Interviewer: A tryptophan on one of the target's helices has binder side chains gathered around it. The target is a LysR substrate-binding domain-containing protein from Gammaproteobacteria, possibly just one domain of it.

Target sequence: TVCVVGKMRDLILQLSKSSIYSTKPVRTIKNERVLPYSAASYLASHPVQAVEDLLACDLIHSDSTLINWSNWLSWHKVRGWHKNFIFNFDRSYMSIEAARMGMGVILESNLLAGGHVRQGQLTPVFADERSMPVGAHHFVLPHANEQKEKVQRFFAWVAGELKEEGFHI

Starting minibinder, 87 residues: HFPRVNLVDKLAQFESLAERAYSSIKNDLGFDLVRESDIQLFLRDGQIYRGTVAIFRNADGKRLRLEVELNLATGEYEIDEELLPDN

Backbone model:
């Protein structure tokens, strides 16, 4: 359990990257997309107009991502891709740092990358923000018998916060 | 009732905190991840938090428990690492 004696957690909503909770109410975040990001400095020296132009870029891979470059490129109908990744990191924070320093292009969820874009650290590679839509983040609602209205109000607050950034739930 | 906290930015902040902690445990301490709770949004003392709990194990069979919590209103966080007793 996630509740520890002496450290009470009230109104627990679980955020899952899997829809394995089919017996509980599940709400999937909408408008989540995976798209390529890079530093503006990298793109200035590696112009990209079409998806195929990414094959000439330094592609950064993270072992922890749900959508890899092969999946993303296939989604955009790029054929014959066999490129080995230039840099391979086991965690996304490392790949994000490498991209920020101008080492290449990463794939990341717009849910997670938005702050880096607002801070000017990363930019979408494509001006039209072409992307692969995903249902990668799910809220699992508890079976809270005594706190049903509190859970609903808490979840409504979550939905309002997400809506401010263009996500629906 | 609940304050505005820019949840999307806080989700990104939490992911970065958790990933850095996991990387340090793996690369600096030599523990591999065994299990991880789903990330949670929860209330404690009237404040809203995001947190996770993870269990790691090293080559000697020792277990380490990691808890990561982020206060969504203040941005303050806690990272707690505890070696667990042998079973």
């Amino acid at each position: 359990t996630v509740c520890v004696v002496g450290k009470m957690r009230d109104l627990i909503l679980q955020l899952s990257k899997s829809s394995i909770y089919s017996t509980k109410p599940v709400r999937t975040i909408k408008n989540e997309r995976v798209l390529p990001y890079s530093a503006a400095s990298y793109l200035a020296s590696h112009p990209v107009q079409a998806v195929e132009d990414l094959l000439a870029c330094d592609l950064i891979h993270s072992d922890s991502t749900l959508i890899n470059w092969s999946n993303w490129l296939s989604w955009h109908k790029v054929r014959g891709w066999h490129k080995n990744f230039i840099f391979n990191f086991d965690r996304s924070y490392m790949s994000i740092e490498a991209a920020r320093m101008g080492m290449g292009v990463i794939l990341e969820s717009n849910l997670l990358a938005g702050g880096h874009v607002r801070q000017g650290q990363l930019t979408p590679v494509f001006a039209d923000e072409r992307s692969m839509p995903v249902g990668a983040h799910h809220f699992v609602l508890p079976h809270a018998n005594e706190q049903k209205e509190k859970v609903q109000r808490f979840f409504a607050w979550v939905a309002g916060e997400l809506k401010e950034e263009g996500f629906h739930i | 009732h609940f304050p505005r906290v820019n949840l999307v930015d806080k989700l990104a902040q939490f992911e970065s905190l958790a990933e850095r902690a996991y990387s340090s445990i793996k690369n600096d301490l030599g523990f591999d991840l065994v299990r991880e709770s789903d990330i949670q949004l929860f209330l404690r003392d009237g404040q809203i938090y995001r947190g996770t709990v993870a269990i790691f194990r090293n080559a000697d069979g020792k277990r380490l428990r990691l808890e990561v919590e982020l206060n969504l209103a203040t941005g303050e966080y806690e990272i707690d690492e505890e070696l667990l007793p042998d079973n």

How do they meet?

Designer: That tryptophan, Trp157, touches the binder's Phe2, Val5 and Ile48. The binder's first helix lies against target helices, and its second strand pairs with the target's backbone around Leu13. These structures are model-generated, and every binding effect is predicted from them rather than measured.

Interviewer: The starting design is our baseline. Ala12, in the binder's first helix, rests against target Leu112. What does Ala12Lys do to binding strength?

Designer: Predicted strength decreases. No reliable pose emerges, so I can only infer that a long, charged side chain fits poorly where a methyl group sat.

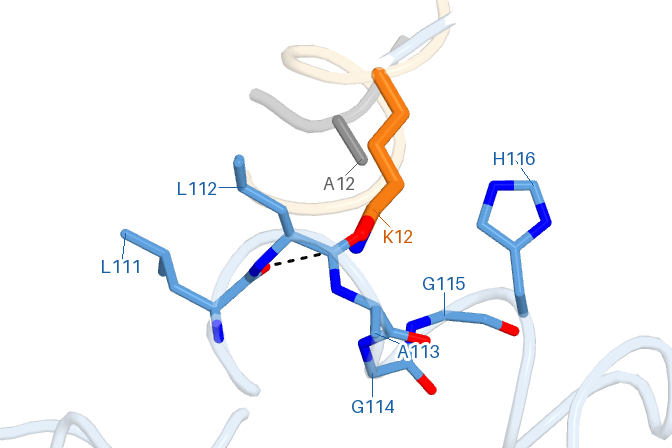
Ala12Lys near target Leu111 through His116, with the old side chain gray, the new one orange and target residues blue. Each close-up shows one of several predicted models, with close polar atoms joined by dashes; the description keeps to bonds found in a majority of the models.

Interviewer: Binder Arg4, in the opening loop, forms salt bridges with target Glu161 and Glu164. Does Arg4Glu weaken or strengthen the grip?

Designer: It weakens the predicted grip greatly, leaving the pose uncertain. Putting an acid beside those glutamates probably turns attraction into repulsion.

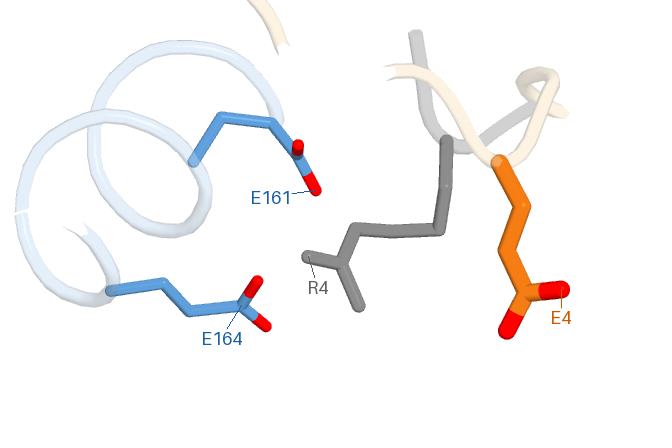
Arg4Glu with target Glu161 and Glu164.

Interviewer: Binder Asp38, in a loop, touches target Ser16. True or false: Asp38Pro boosts affinity.

Designer: False; computed affinity falls sharply, with no dependable pose. Proline restricts the backbone and lacks an amide hydrogen, which may disturb the neighboring pairing of binder Ile39 with target Leu15.

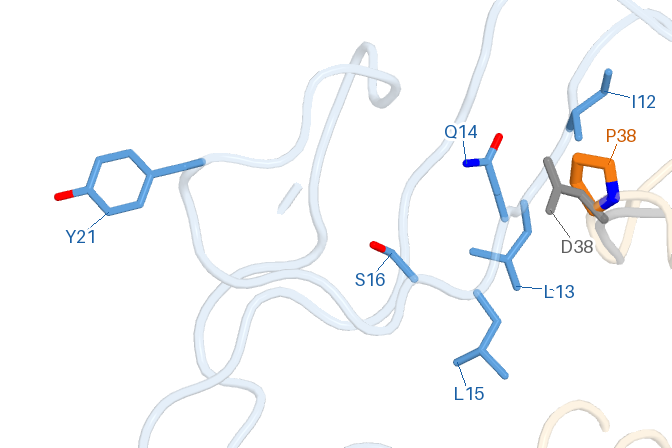
Asp38Pro with target Ile12 through Ser16 and Tyr21.

Interviewer: Back to the binder's Ala12, against target Leu112. Where does Ala12Ser stand relative to the baseline?

Designer: Far ahead in the predictions, so it becomes the baseline. Serine keeps the contact and hydrogen-bonds to Leu112's backbone. Along the same helix, binder Leu7, Leu11 and Phe14 gain contacts with target Trp157, Leu15 and Tyr93, respectively. Unlike lysine, serine seems small enough to fit while adding a polar bond.

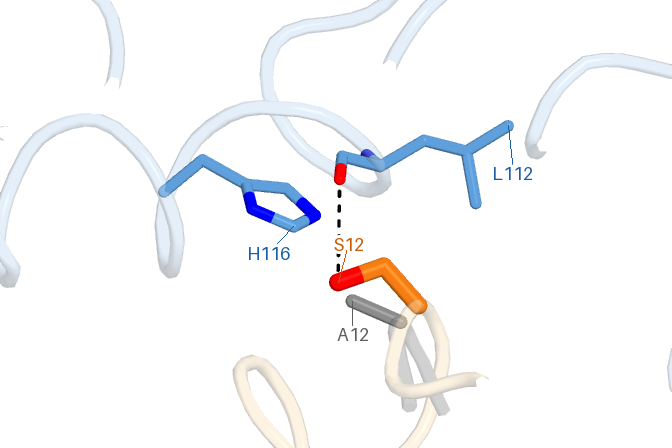
Ala12Ser with target Leu112 and His116.

Interviewer: Glu69, on the binder's fourth strand, has a salt bridge with target Arg9. What is the impact of Glu69Asp?

Designer: Modelled binding is about the same, and the baseline stays. The shorter acid still reaches Arg9, suggesting either length serves. Elsewhere, binder Asp38 gains a hydrogen bond to target Gln14, while binder Thr52 loses one to Arg9.

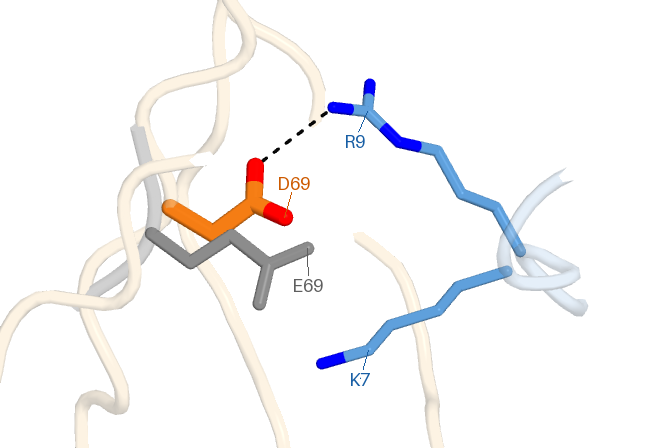
Glu69Asp with target Lys7 and Arg9.

Interviewer: Binder Ser24, in the first helix, has no steady partner, while Thr52, on the third strand, bonds through its backbone to target Arg9. Does Ser24Val+Thr52Ile tighten or loosen the grip?

Designer: It loosens it considerably in the model. Val24 finds no partner either, Ile52 only grazes Arg9, and binder Leu7 loses target Trp157 and Val158. The binder may sit differently, but I can't separate the edits.

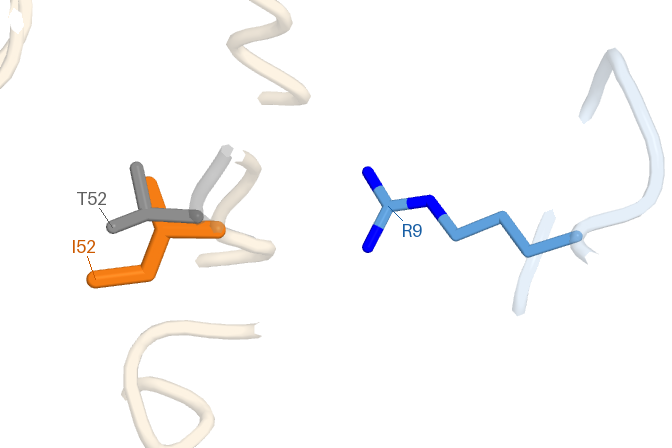
Thr52Ile with target Arg9.

Interviewer: Val53, on the binder's third strand, only brushes target Arg9, and Asp60, in a binder loop, has no lasting contact. True or false: Val53Trp+Asp60Glu raises affinity.

Designer: True, predicted affinity goes up, and both edits join Ser12 in the baseline. Neither new residue gains a contact. Instead, binder Asn6 hydrogen-bonds to target Glu165 and binder Leu7 reaches target Leu162, while both lose backbone bonds to Glu161. The contacts don't explain that distant shift, or say which edit matters.

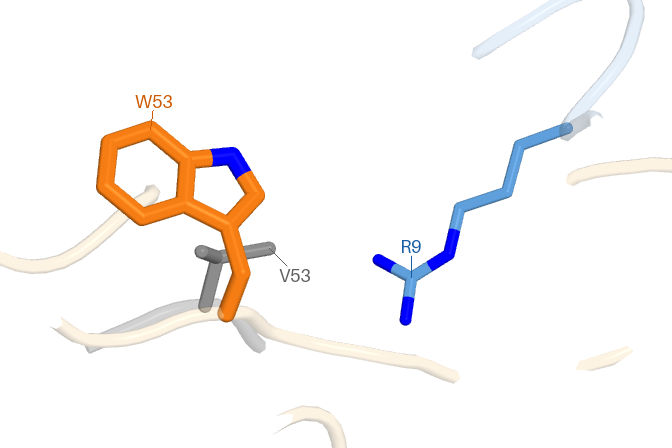
Val53Trp with target Arg9.

Interviewer: Binder Thr52 still has its backbone bond to target Arg9. How does Thr52Glu compare with the baseline?

Designer: It is predicted to fall behind. Glutamate hardly meets Arg9, despite their opposite charges, and binder Asn6 and Leu7 trade their new contacts for the earlier ones. Isoleucine also lacked the backbone bond here, so threonine may help position the strand.

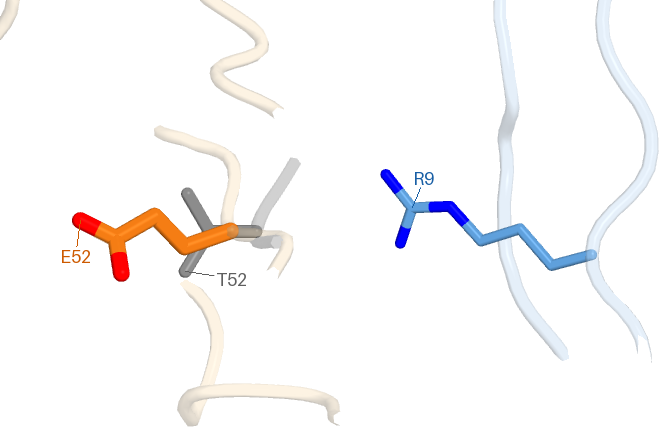
Thr52Glu with target Arg9.

Interviewer: Binder Leu7 nestles against target Trp157, Val158, Glu161 and Leu162. Binder Phe42, on the second strand, lies against target Arg9 and Ile12. What is the effect of Leu7Ala+Phe42Met?

Designer: Computed binding strength drops steeply, and no pose is trustworthy. Alanine probably leaves a hydrophobic gap, and methionine lacks the flat ring that can cover an arginine. Either could be responsible.

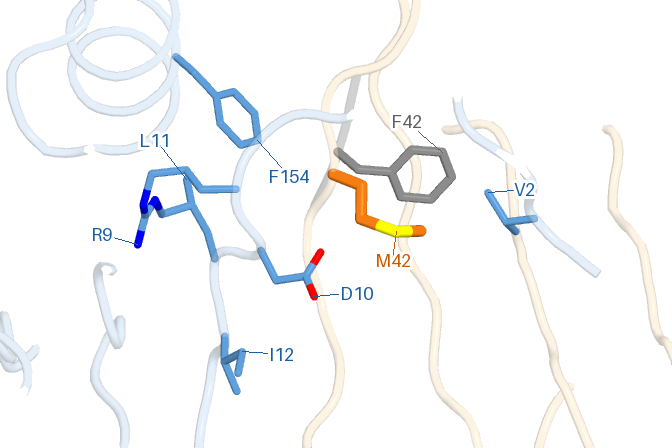
Phe42Met with target Val2, Arg9 through Ile12 and Phe154.

Interviewer: Asp9, in the binder's first helix, forms a salt bridge with target Arg118. Ile48, on its third strand, contacts target Phe154 and Trp157. Is the grip stronger or weaker with Asp9Tyr+Ile48Arg?

Designer: Much weaker, as predicted, with the placement unresolved. One edit removes a charge partner and the other puts a charge against a hydrophobic patch. Both are plausible costs, and this step doesn't distinguish them.

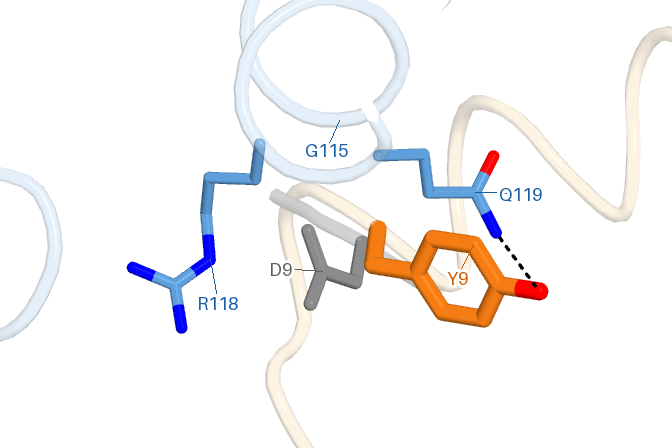
Asp9Tyr with target Gly115, Arg118 and Gln119.

Interviewer: Arg35, on the binder's first strand, has no steady contact, and Ile48 sits on those same aromatic rings. True or false: Arg35Ser+Ile48Pro improves affinity.

Designer: False; expected affinity goes far down. Ser35 makes no steady contact and Pro48 still touches both rings, but binder Leu7 loses target Trp157 and binder Leu11 loses target Leu111, despite gains around the second strand. Proline may distort the sheet, though losing Arg35 could also matter.

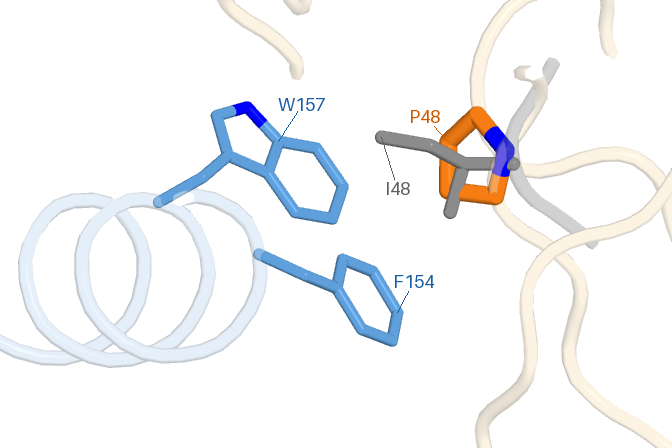
Ile48Pro with target Phe154 and Trp157.

Interviewer: Binder Asp38 now touches target Leu15 and Ser16, and Gly51, on the third strand, skims target Arg9. Where does Asp38Thr+Gly51Asp stand?

Designer: Far behind the baseline in the predictions, without a convincing pose. Like the earlier proline, threonine might upset the loop's shape. Alternatively, there may be no room for a side chain at 51.

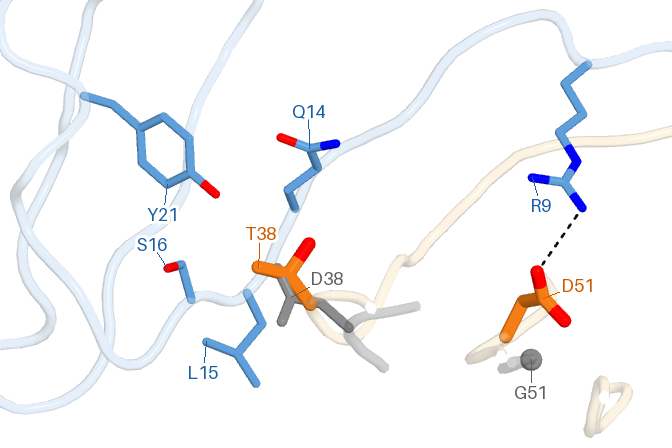
Asp38Thr+Gly51Asp with target Arg9, Gln14, Leu15, Ser16 and Tyr21.

Interviewer: Arg20, in the binder's first helix, makes only glancing contact with target Tyr93. How does Arg20Lys affect binding strength?

Designer: Predicted strength is essentially unaffected, so Arg20 stays. Lysine keeps the charge and the marginal contact. Binder Ser12 loses its hydrogen bond to target Leu112, however, which suggests that bond may not explain all of serine's advantage.

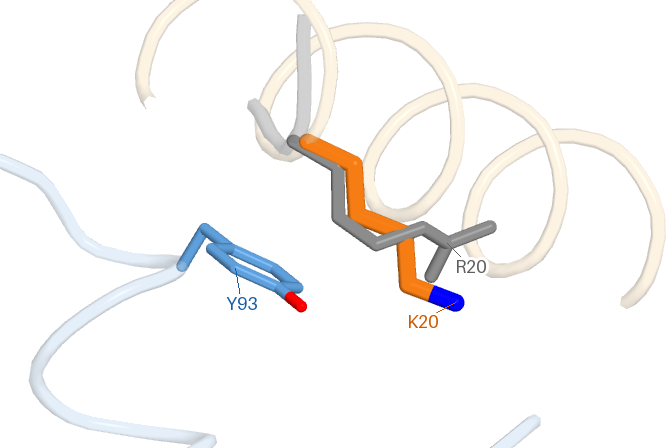
Arg20Lys with target Tyr93.

Interviewer: Leu41, on the binder's second strand, pairs backbones with target Leu13, and its side chain meets Leu13, Phe139 and Val158. Does Leu41Tyr weaken or strengthen the grip?

Designer: It weakens the modelled grip. Tyrosine keeps the pairing and Phe139, but swaps the packing against Leu13 and Val158 for Leu15. A rigid ring with a hydroxyl probably suits this hydrophobic pocket less well.

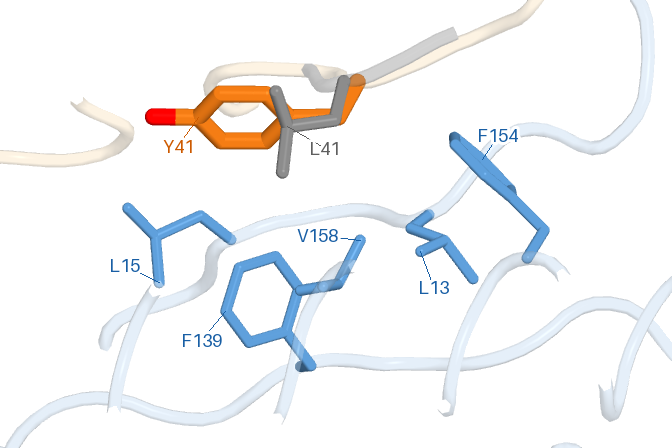
Leu41Tyr with target Leu13, Leu15, Phe139, Phe154 and Val158.

Interviewer: Ser23, in the binder's first helix, has no consistent partner on the target. True or false: Ser23Asp boosts affinity.

Designer: False; computed affinity stays about level, and the baseline holds. Binder Leu43 gains a contact with target Asp10, but the new aspartate has no steady partner, presumably leaving its charge in solvent.

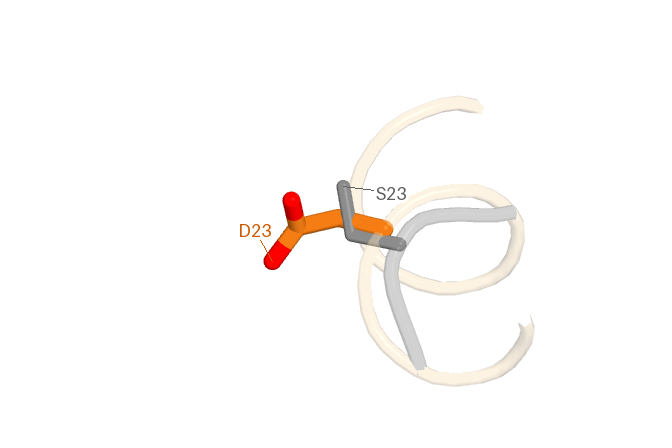
Ser23Asp, with no target residue close enough to draw.

Interviewer: Which design is best overall?

Designer: The one carrying Ala12Ser+Val53Trp+Asp60Glu. It is predicted to bind far better than the start, and its modelled interface is confident.

Final sequence: HFPRVNLVDKLSQFESLAERAYSSIKNDLGFDLVRESDIQLFLRDGQIYRGTWAIFRNAEGKRLRLEVELNLATGEYEIDEELLPDN

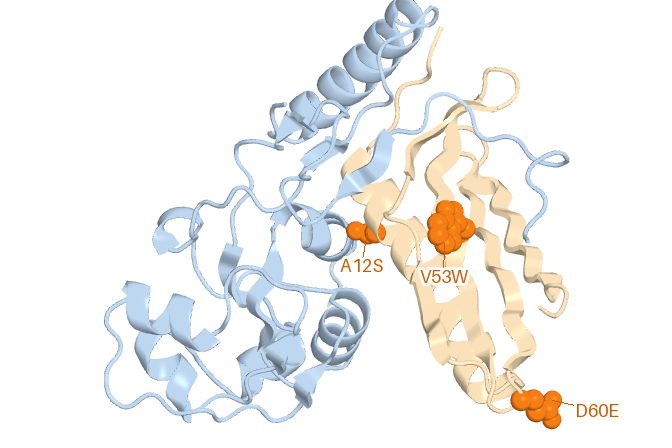
The whole final complex, target pale blue and binder pale orange, with side chains that differ from the start as orange spheres.

Interviewer: What does this target want from a binder?

Designer: The predictions favor hydrophobic side chains against the target's Phe139, Phe154, Trp157 and Val158, supplied by binder Phe2, Leu7, Leu41 and Ile48. Leucine beats tyrosine at 41, while the evidence for 7 and 48 comes from paired edits. Binder Ile39, Leu41 and Leu43 add backbone pairing, and Phe42 covers target Arg9 and Ile12.

Around that core, the models favor complementary charges: binder Arg4 facing Glu161 and Glu164, Asp9 facing Arg118, and either acid at 69 facing Arg9. They prefer a small serine at 12, threonine at 52, and Trp53 together with Glu60, though that pair's benefit is unexplained. The edits at 20 and 23 make little difference. They disfavor an acid at 4, lysine at 12 and proline at 38, and, less certainly, proline or arginine at 48.